Scientist: A bulky tryptophan stands out on a strand of our target, the DUF503 domain-containing protein from Bacillales. The target sequence is: MMASVRCELFIYEAQSLKDKRSVLQSVLRKVRQRCNVSAAETGYQQTWQRAELSLCAVAASKKSAEAELLRALAIIDQAEAAERTLTNWEWA

The starting antibody Fv, with each chain numbered sequentially, is: VH: QVQLLESGAELARPGASVKLSCKASGYTITSGIMQWVRQRPGQGLEWIGAIYPSNGDTRYSQKFKGKATLTADTSSSTASMQLSSLASEDSAVYYCARLRHIDSYWGQGTSVTVSS VL: DIQMTQSPSSLSASLGGKVTITCKANQDVHSLLAWYQHKPGKGPRLLIYYASILASGISSRFSGSGSGRDYSFSISNLEPEDAATYYCLQTDSDLRTFGGGTKLEIK

How do they meet?

Colleague: These structures and outcomes come from computation, so experiments could tell a different story. I'll label binder residues heavy or light; all others are the target's. That tryptophan, W89, meets light H30, L32 and D92. The heavy chain covers F10, Y12 and E13, the helix at D77 and Q78, and the strand from E83 to T85. Each design modifies the best so far, the template.

Scientist: Any binding benefit from heavy G32S + I102P?

Colleague: None. It's a large predicted liability, so the template stays. Heavy G32 grazes Y12, and heavy I102 rests against D77 and Q78. The new design can't be placed reliably on the target. Proline may distort CDR-H3, but neither change is isolated.

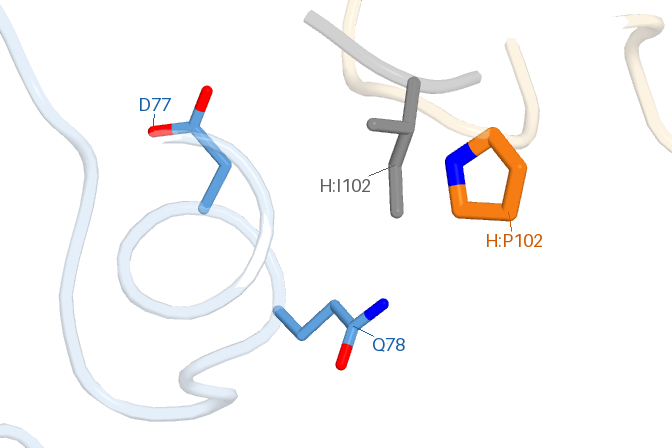
Heavy I102P is shown with the old side chain gray, the new one orange, and target D77 and Q78 blue. The close-ups each come from a single predicted structure, whose polar contacts are dashed; only those that persist from model to model count as bonds in the text.

Scientist: Is it true that light L32D + D92L binds more poorly than the template?

Colleague: No, it's predicted to bind far more strongly, and becomes the template. Light 32 trades packing against L70 and W89 for a salt bridge with R84. Light 92 gives up a hydrogen bond to W89 and settles against T87. Heavy S54 and R100 also gain hydrogen bonds to Y12. The acid seems better placed beside an arginine, though the pair shares the credit.

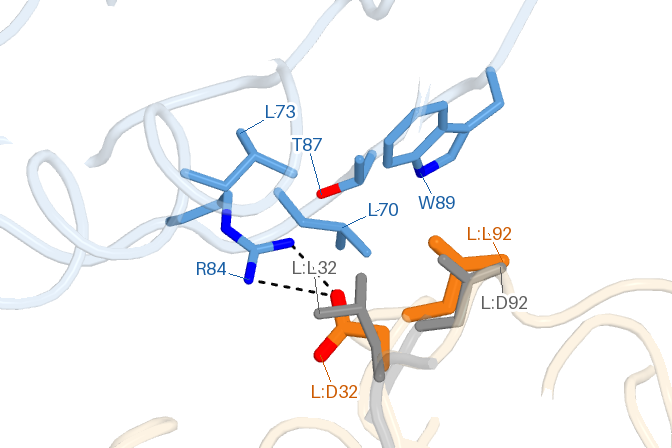
Light L32D + D92L is shown with target L70, L73, R84, T87 and W89.

Scientist: What consequence does heavy G32S + H101N have for binding?

Colleague: Predicted binding becomes weaker, and both changes are dropped. Heavy 32 still only brushes Y12. At heavy 101, asparagine keeps contact with D77 and adds a hydrogen bond there, but loses the histidine's packing against R84. That ring may be worth more than the new bond, although the serine could contribute.

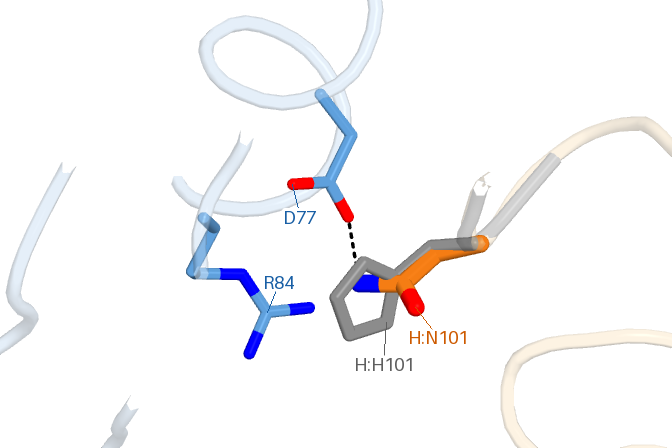
Heavy H101N is shown with target D77 and R84.

Scientist: Does heavy Y52D + light H30Y render the binder less effective?

Colleague: Yes, far less in the prediction, so neither is kept. Heavy Y52 lies against F10 and T85, whereas aspartate hardly reaches F10 or R50. At light 30, tyrosine retains W89 but loses W91 and a hydrogen bond to E66. Heavy T30 and S31 lose their hydrogen bonds to E13 too. Uncovering F10 is plausibly part of the cost.

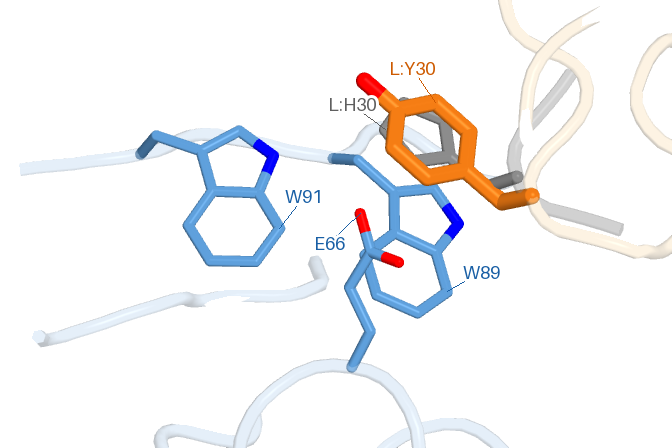
Light H30Y is shown with target E66, W89 and W91.

Scientist: Any benefit from heavy Y52F + D57E?

Colleague: Yes, a predicted benefit, and this becomes the template. Heavy F52 covers F10 and T85 without needing the hydroxyl. Heavy D57 has no consistent partner, but glutamate, one carbon longer, forms a salt bridge with R50. That reach may explain the gain, despite heavy I33 slipping off F10, though either change could contribute.

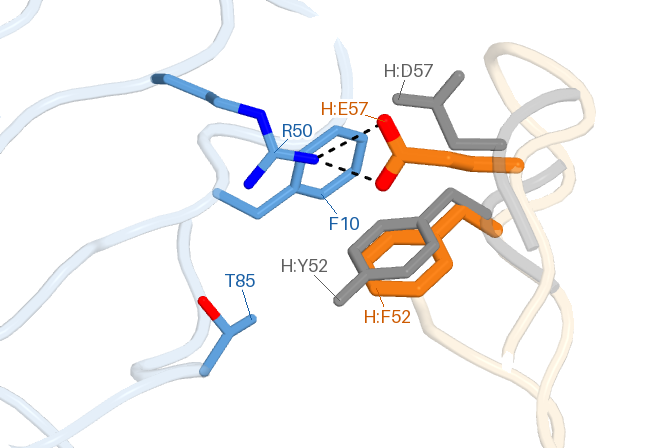
Heavy Y52F + D57E is shown with target F10, R50 and T85.

Scientist: Would you say light Y50F binds more poorly than the template?

Colleague: No, predicted binding is comparable, and the tyrosine stays. Both rings lean on A74 and D77. Phenylalanine loses the hydrogen bond to D77 but adds contact with L73, while heavy R100 gains a salt bridge with E83. These apparently balance out.

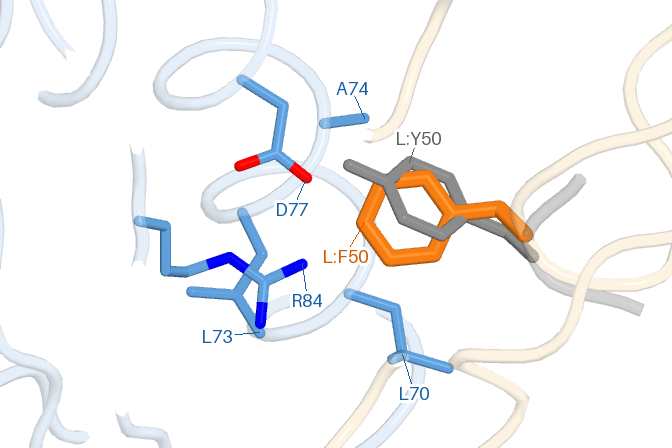
Light Y50F is shown with target L73, A74 and D77.

Scientist: What does heavy G32I do to binding?

Colleague: Predicted binding is essentially unchanged, so the glycine remains. Even isoleucine only skims Y12, suggesting that the added bulk finds little to hold. Elsewhere, heavy I33 regains F10, and heavy S31 loses its hydrogen bond to E13.

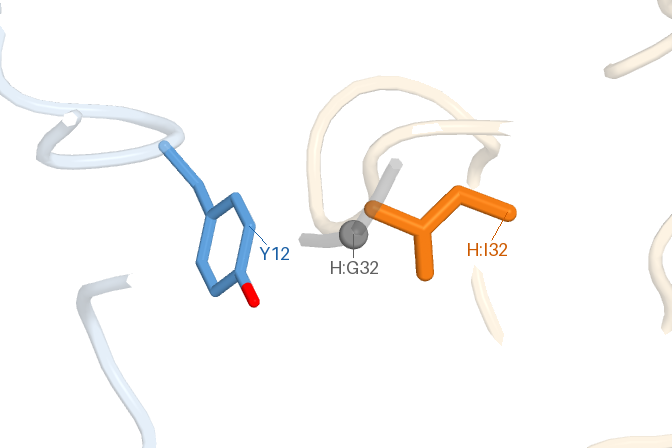
Heavy G32I is shown with target Y12.

Scientist: Does heavy R98Q + I102K make the binder less effective?

Colleague: Yes, predicted binding is far weaker, and the template stands. Heavy 98 loses only a glancing contact with Y12. At heavy 102, packing against D77 and Q78 gives way to a lysine lying loosely along D77 to E80. Heavy R100 also loses its hydrogen bond to the D77 backbone. Nearby acids apparently don't guarantee lysine a partner, though replacing heavy R98 might itself unsettle the loop.

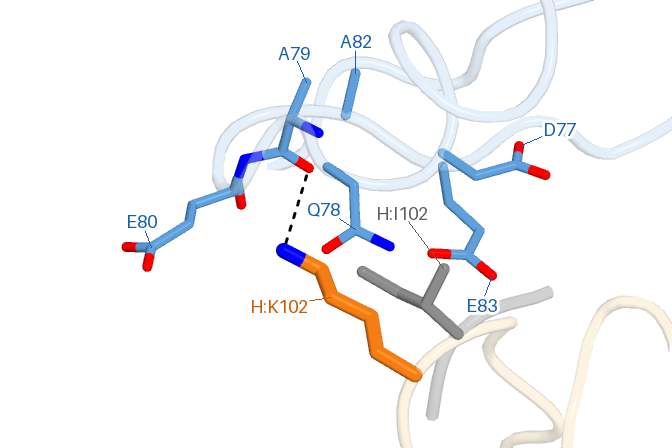
Heavy I102K is shown near target D77, Q78, A79 and E80, with the old binder laid onto the new pose.

Scientist: Any binding benefit from heavy S31Y + R98L?

Colleague: No benefit and no harm predicted, so neither carries forward. Heavy 31 exchanges a hydrogen bond to E13 for packing against Y12, E13 and A81. Heavy 98 loses touch with Y12, and heavy R100 loses a hydrogen bond to the A82 backbone. Heavy R98 looks replaceable here, which casts some suspicion on the lysine in the previous design.

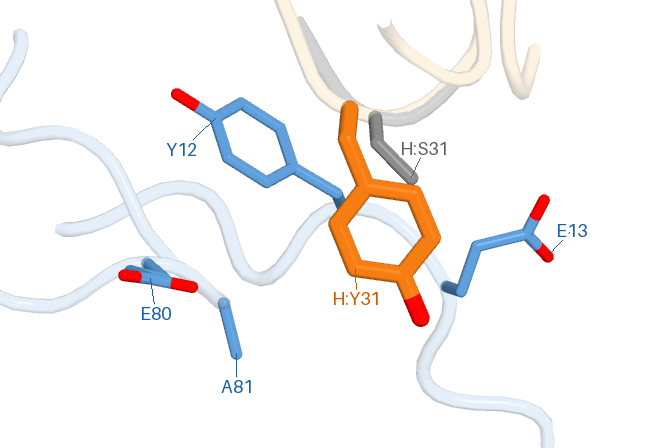
Heavy S31Y is shown with target Y12, E13, E80 and A81.

Scientist: In your opinion, does heavy S54I bind more poorly than the template?

Colleague: Yes, that's the prediction, so serine stays. Heavy S54 hydrogen-bonds to Q49 and the Y12 backbone. Isoleucine, lacking a hydroxyl, sits against F10 and E13 instead, while heavy N55 loses contact with F10. The new packing seems a poor exchange for those polar bonds.

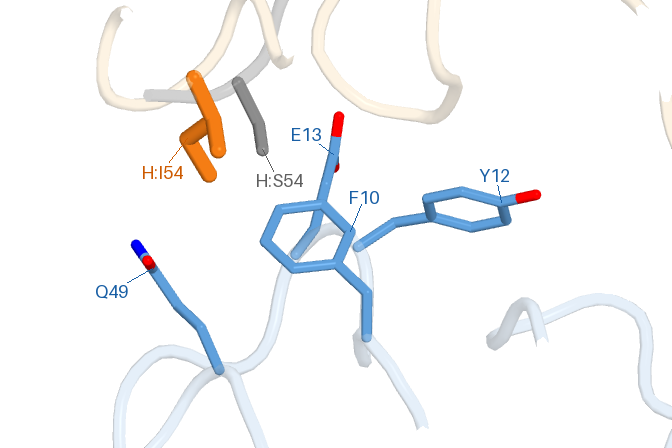
Heavy S54I is shown with target F10, Y12, E13 and Q49.

Scientist: What consequence does light H30L have?

Colleague: Modelled binding becomes weaker, so histidine is retained. Both side chains rest on W89, and that contact doesn't explain the difference. Farther away, heavy H101 loses a hydrogen bond to R84, so the cost may be indirect.

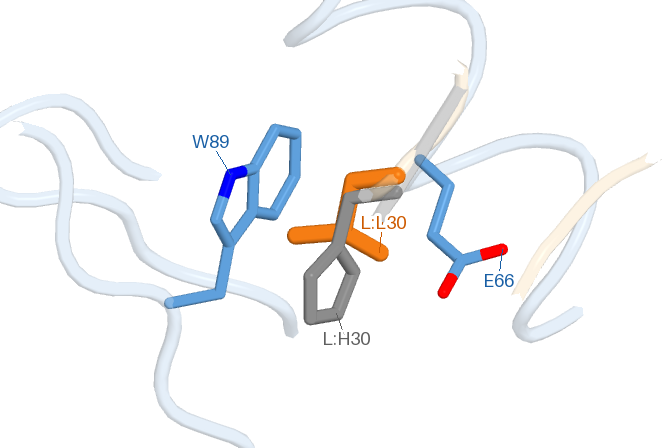
Light H30L is shown with target E66 and W89.

Scientist: Does heavy T28L + G32E render the binder less effective?

Colleague: Yes, less effective as modelled, and both are discarded. Heavy 28 loses its faint contact with E13. Heavy E32 packs against Y12 but brings its negative charge near E80, and heavy T30 loses its hold on E13. Repulsion is a plausible cause, since uncharged isoleucine is tolerated at heavy 32.

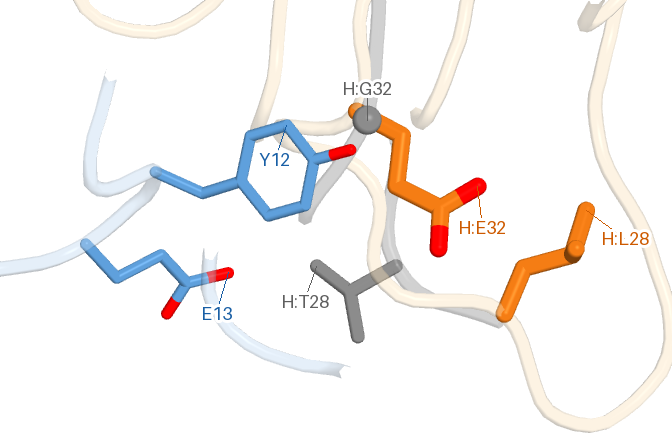
Heavy T28L + G32E is shown with target Y12 and E13.

Scientist: Any benefit from heavy F52Y + light Y50R?

Colleague: None. It's a predicted liability and isn't kept. Heavy Y52 holds F10 but loses T85. At light 50, arginine retains A74, adds L73 and a hydrogen bond to the L70 backbone, and meets D77 through a salt bridge. However, it also approaches positively charged R84, while heavy T30 and S54 lose hydrogen bonds to E13 and Y12, respectively. These costs may outweigh the new contacts.

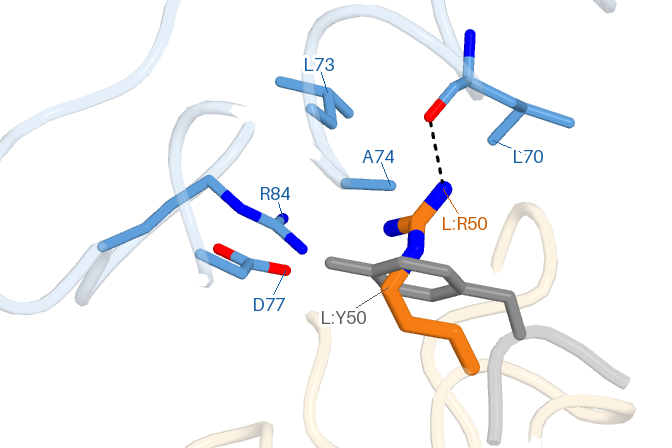
Light Y50R is shown with target L70, L73, A74, D77 and R84.

Scientist: Is it true that heavy T30N + S54K binds more poorly than the template?

Colleague: Yes, according to the prediction, so the template holds. Heavy T30 packs against E13 and hydrogen-bonds to it, whereas asparagine scarcely reaches it. Heavy K54 loses the serine's bonds to Y12 and Q49, merely brushing F10 and the stretch from Y12 to Q15. Both positions seem suited to short hydroxyl side chains, though their effects aren't separated here.

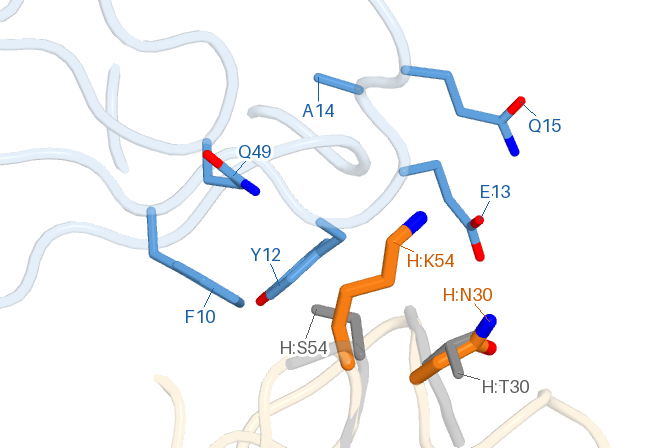
Heavy T30N + S54K is shown with target F10, Y12, E13, Q15 and Q49.

Scientist: How does light Y50Q affect binding?

Colleague: Predicted binding becomes stronger, making this the template. Glutamine gives up the tyrosine's contacts with A74 and D77 to rest on L70 and hydrogen-bond to its backbone. Heavy R100 gains a salt bridge with E83, and heavy H101 gains hydrogen bonds to E83 and the R84 backbone. Glutamine may succeed by reaching L70 as arginine does, without placing a positive charge beside R84.

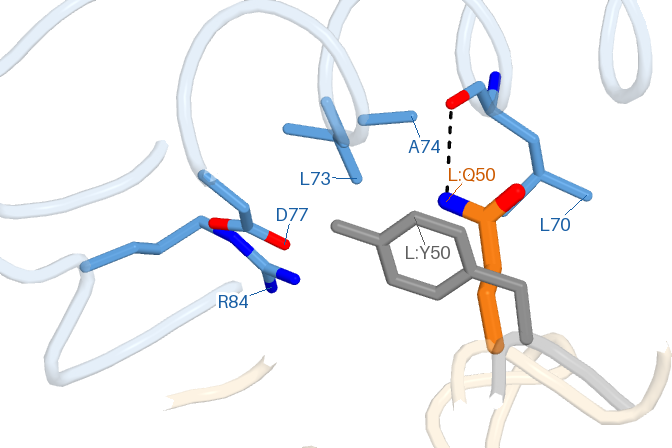
Light Y50Q is shown with target L70, A74, D77 and R84.

Scientist: Does heavy I102Y make the binder less effective?

Colleague: No, it's predicted to be about equally effective, and isoleucine stays. Both side chains lie against D77 and Q78, so either bulky, uncharged shape seems to serve. Light D94 gains contact with T85, while the heavy H101 backbone loses its hydrogen bond to E83.

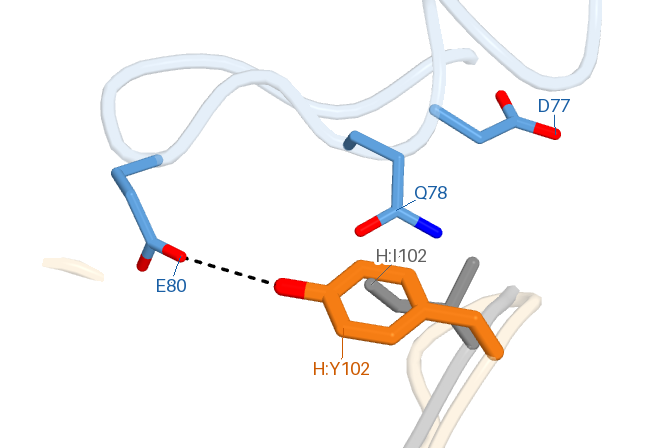
Heavy I102Y is shown with target D77, Q78 and E80.

Scientist: Which design comes out best overall?

Colleague: The one carrying heavy Y52F + D57E and light L32D + Y50Q + D92L. It's predicted to bind far better than the start, with a confidently modelled interface. Its sequence is: VH: QVQLLESGAELARPGASVKLSCKASGYTITSGIMQWVRQRPGQGLEWIGAIFPSNGETRYSQKFKGKATLTADTSSSTASMQLSSLASEDSAVYYCARLRHIDSYWGQGTSVTVSS VL: DIQMTQSPSSLSASLGGKVTITCKANQDVHSDLAWYQHKPGKGPRLLIYQASILASGISSRFSGSGSGRDYSFSISNLEPEDAATYYCLQTLSDLRTFGGGTKLEIK

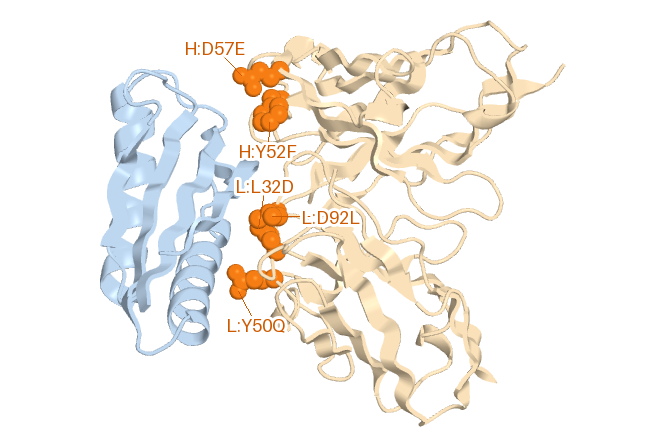
The whole final complex is shown with the target pale blue, the binder pale orange, and side chains that differ from the start as orange spheres.

Scientist: So what does this target want from a binder?

Colleague: The predictions favor acids facing its arginines, light D32 at R84 and heavy E57 at R50. Each arrives with a nonpolar partner that shares the credit, light L92 on T87 and heavy F52 on F10 and T85. They also favor neutral, polar glutamine at light 50 beside L70, and histidine at light 30 against W89.

In the middle, heavy R100 and H101 form hydrogen bonds to the target's backbone and engage E83 and R84, while heavy 102 suits a bulky, uncharged side chain against D77 and Q78. Around Y12 and E13, small hydroxyl side chains are preferred at heavy 54 and probably heavy 30.

The predictions argue against replacing those hydroxyls with bulk. Judging from paired changes, they also discourage removing the ring at heavy 52, putting lysine at heavy 102, or adding like charges, whether an acid at heavy 32 near E80 or a base at light 50 near R84.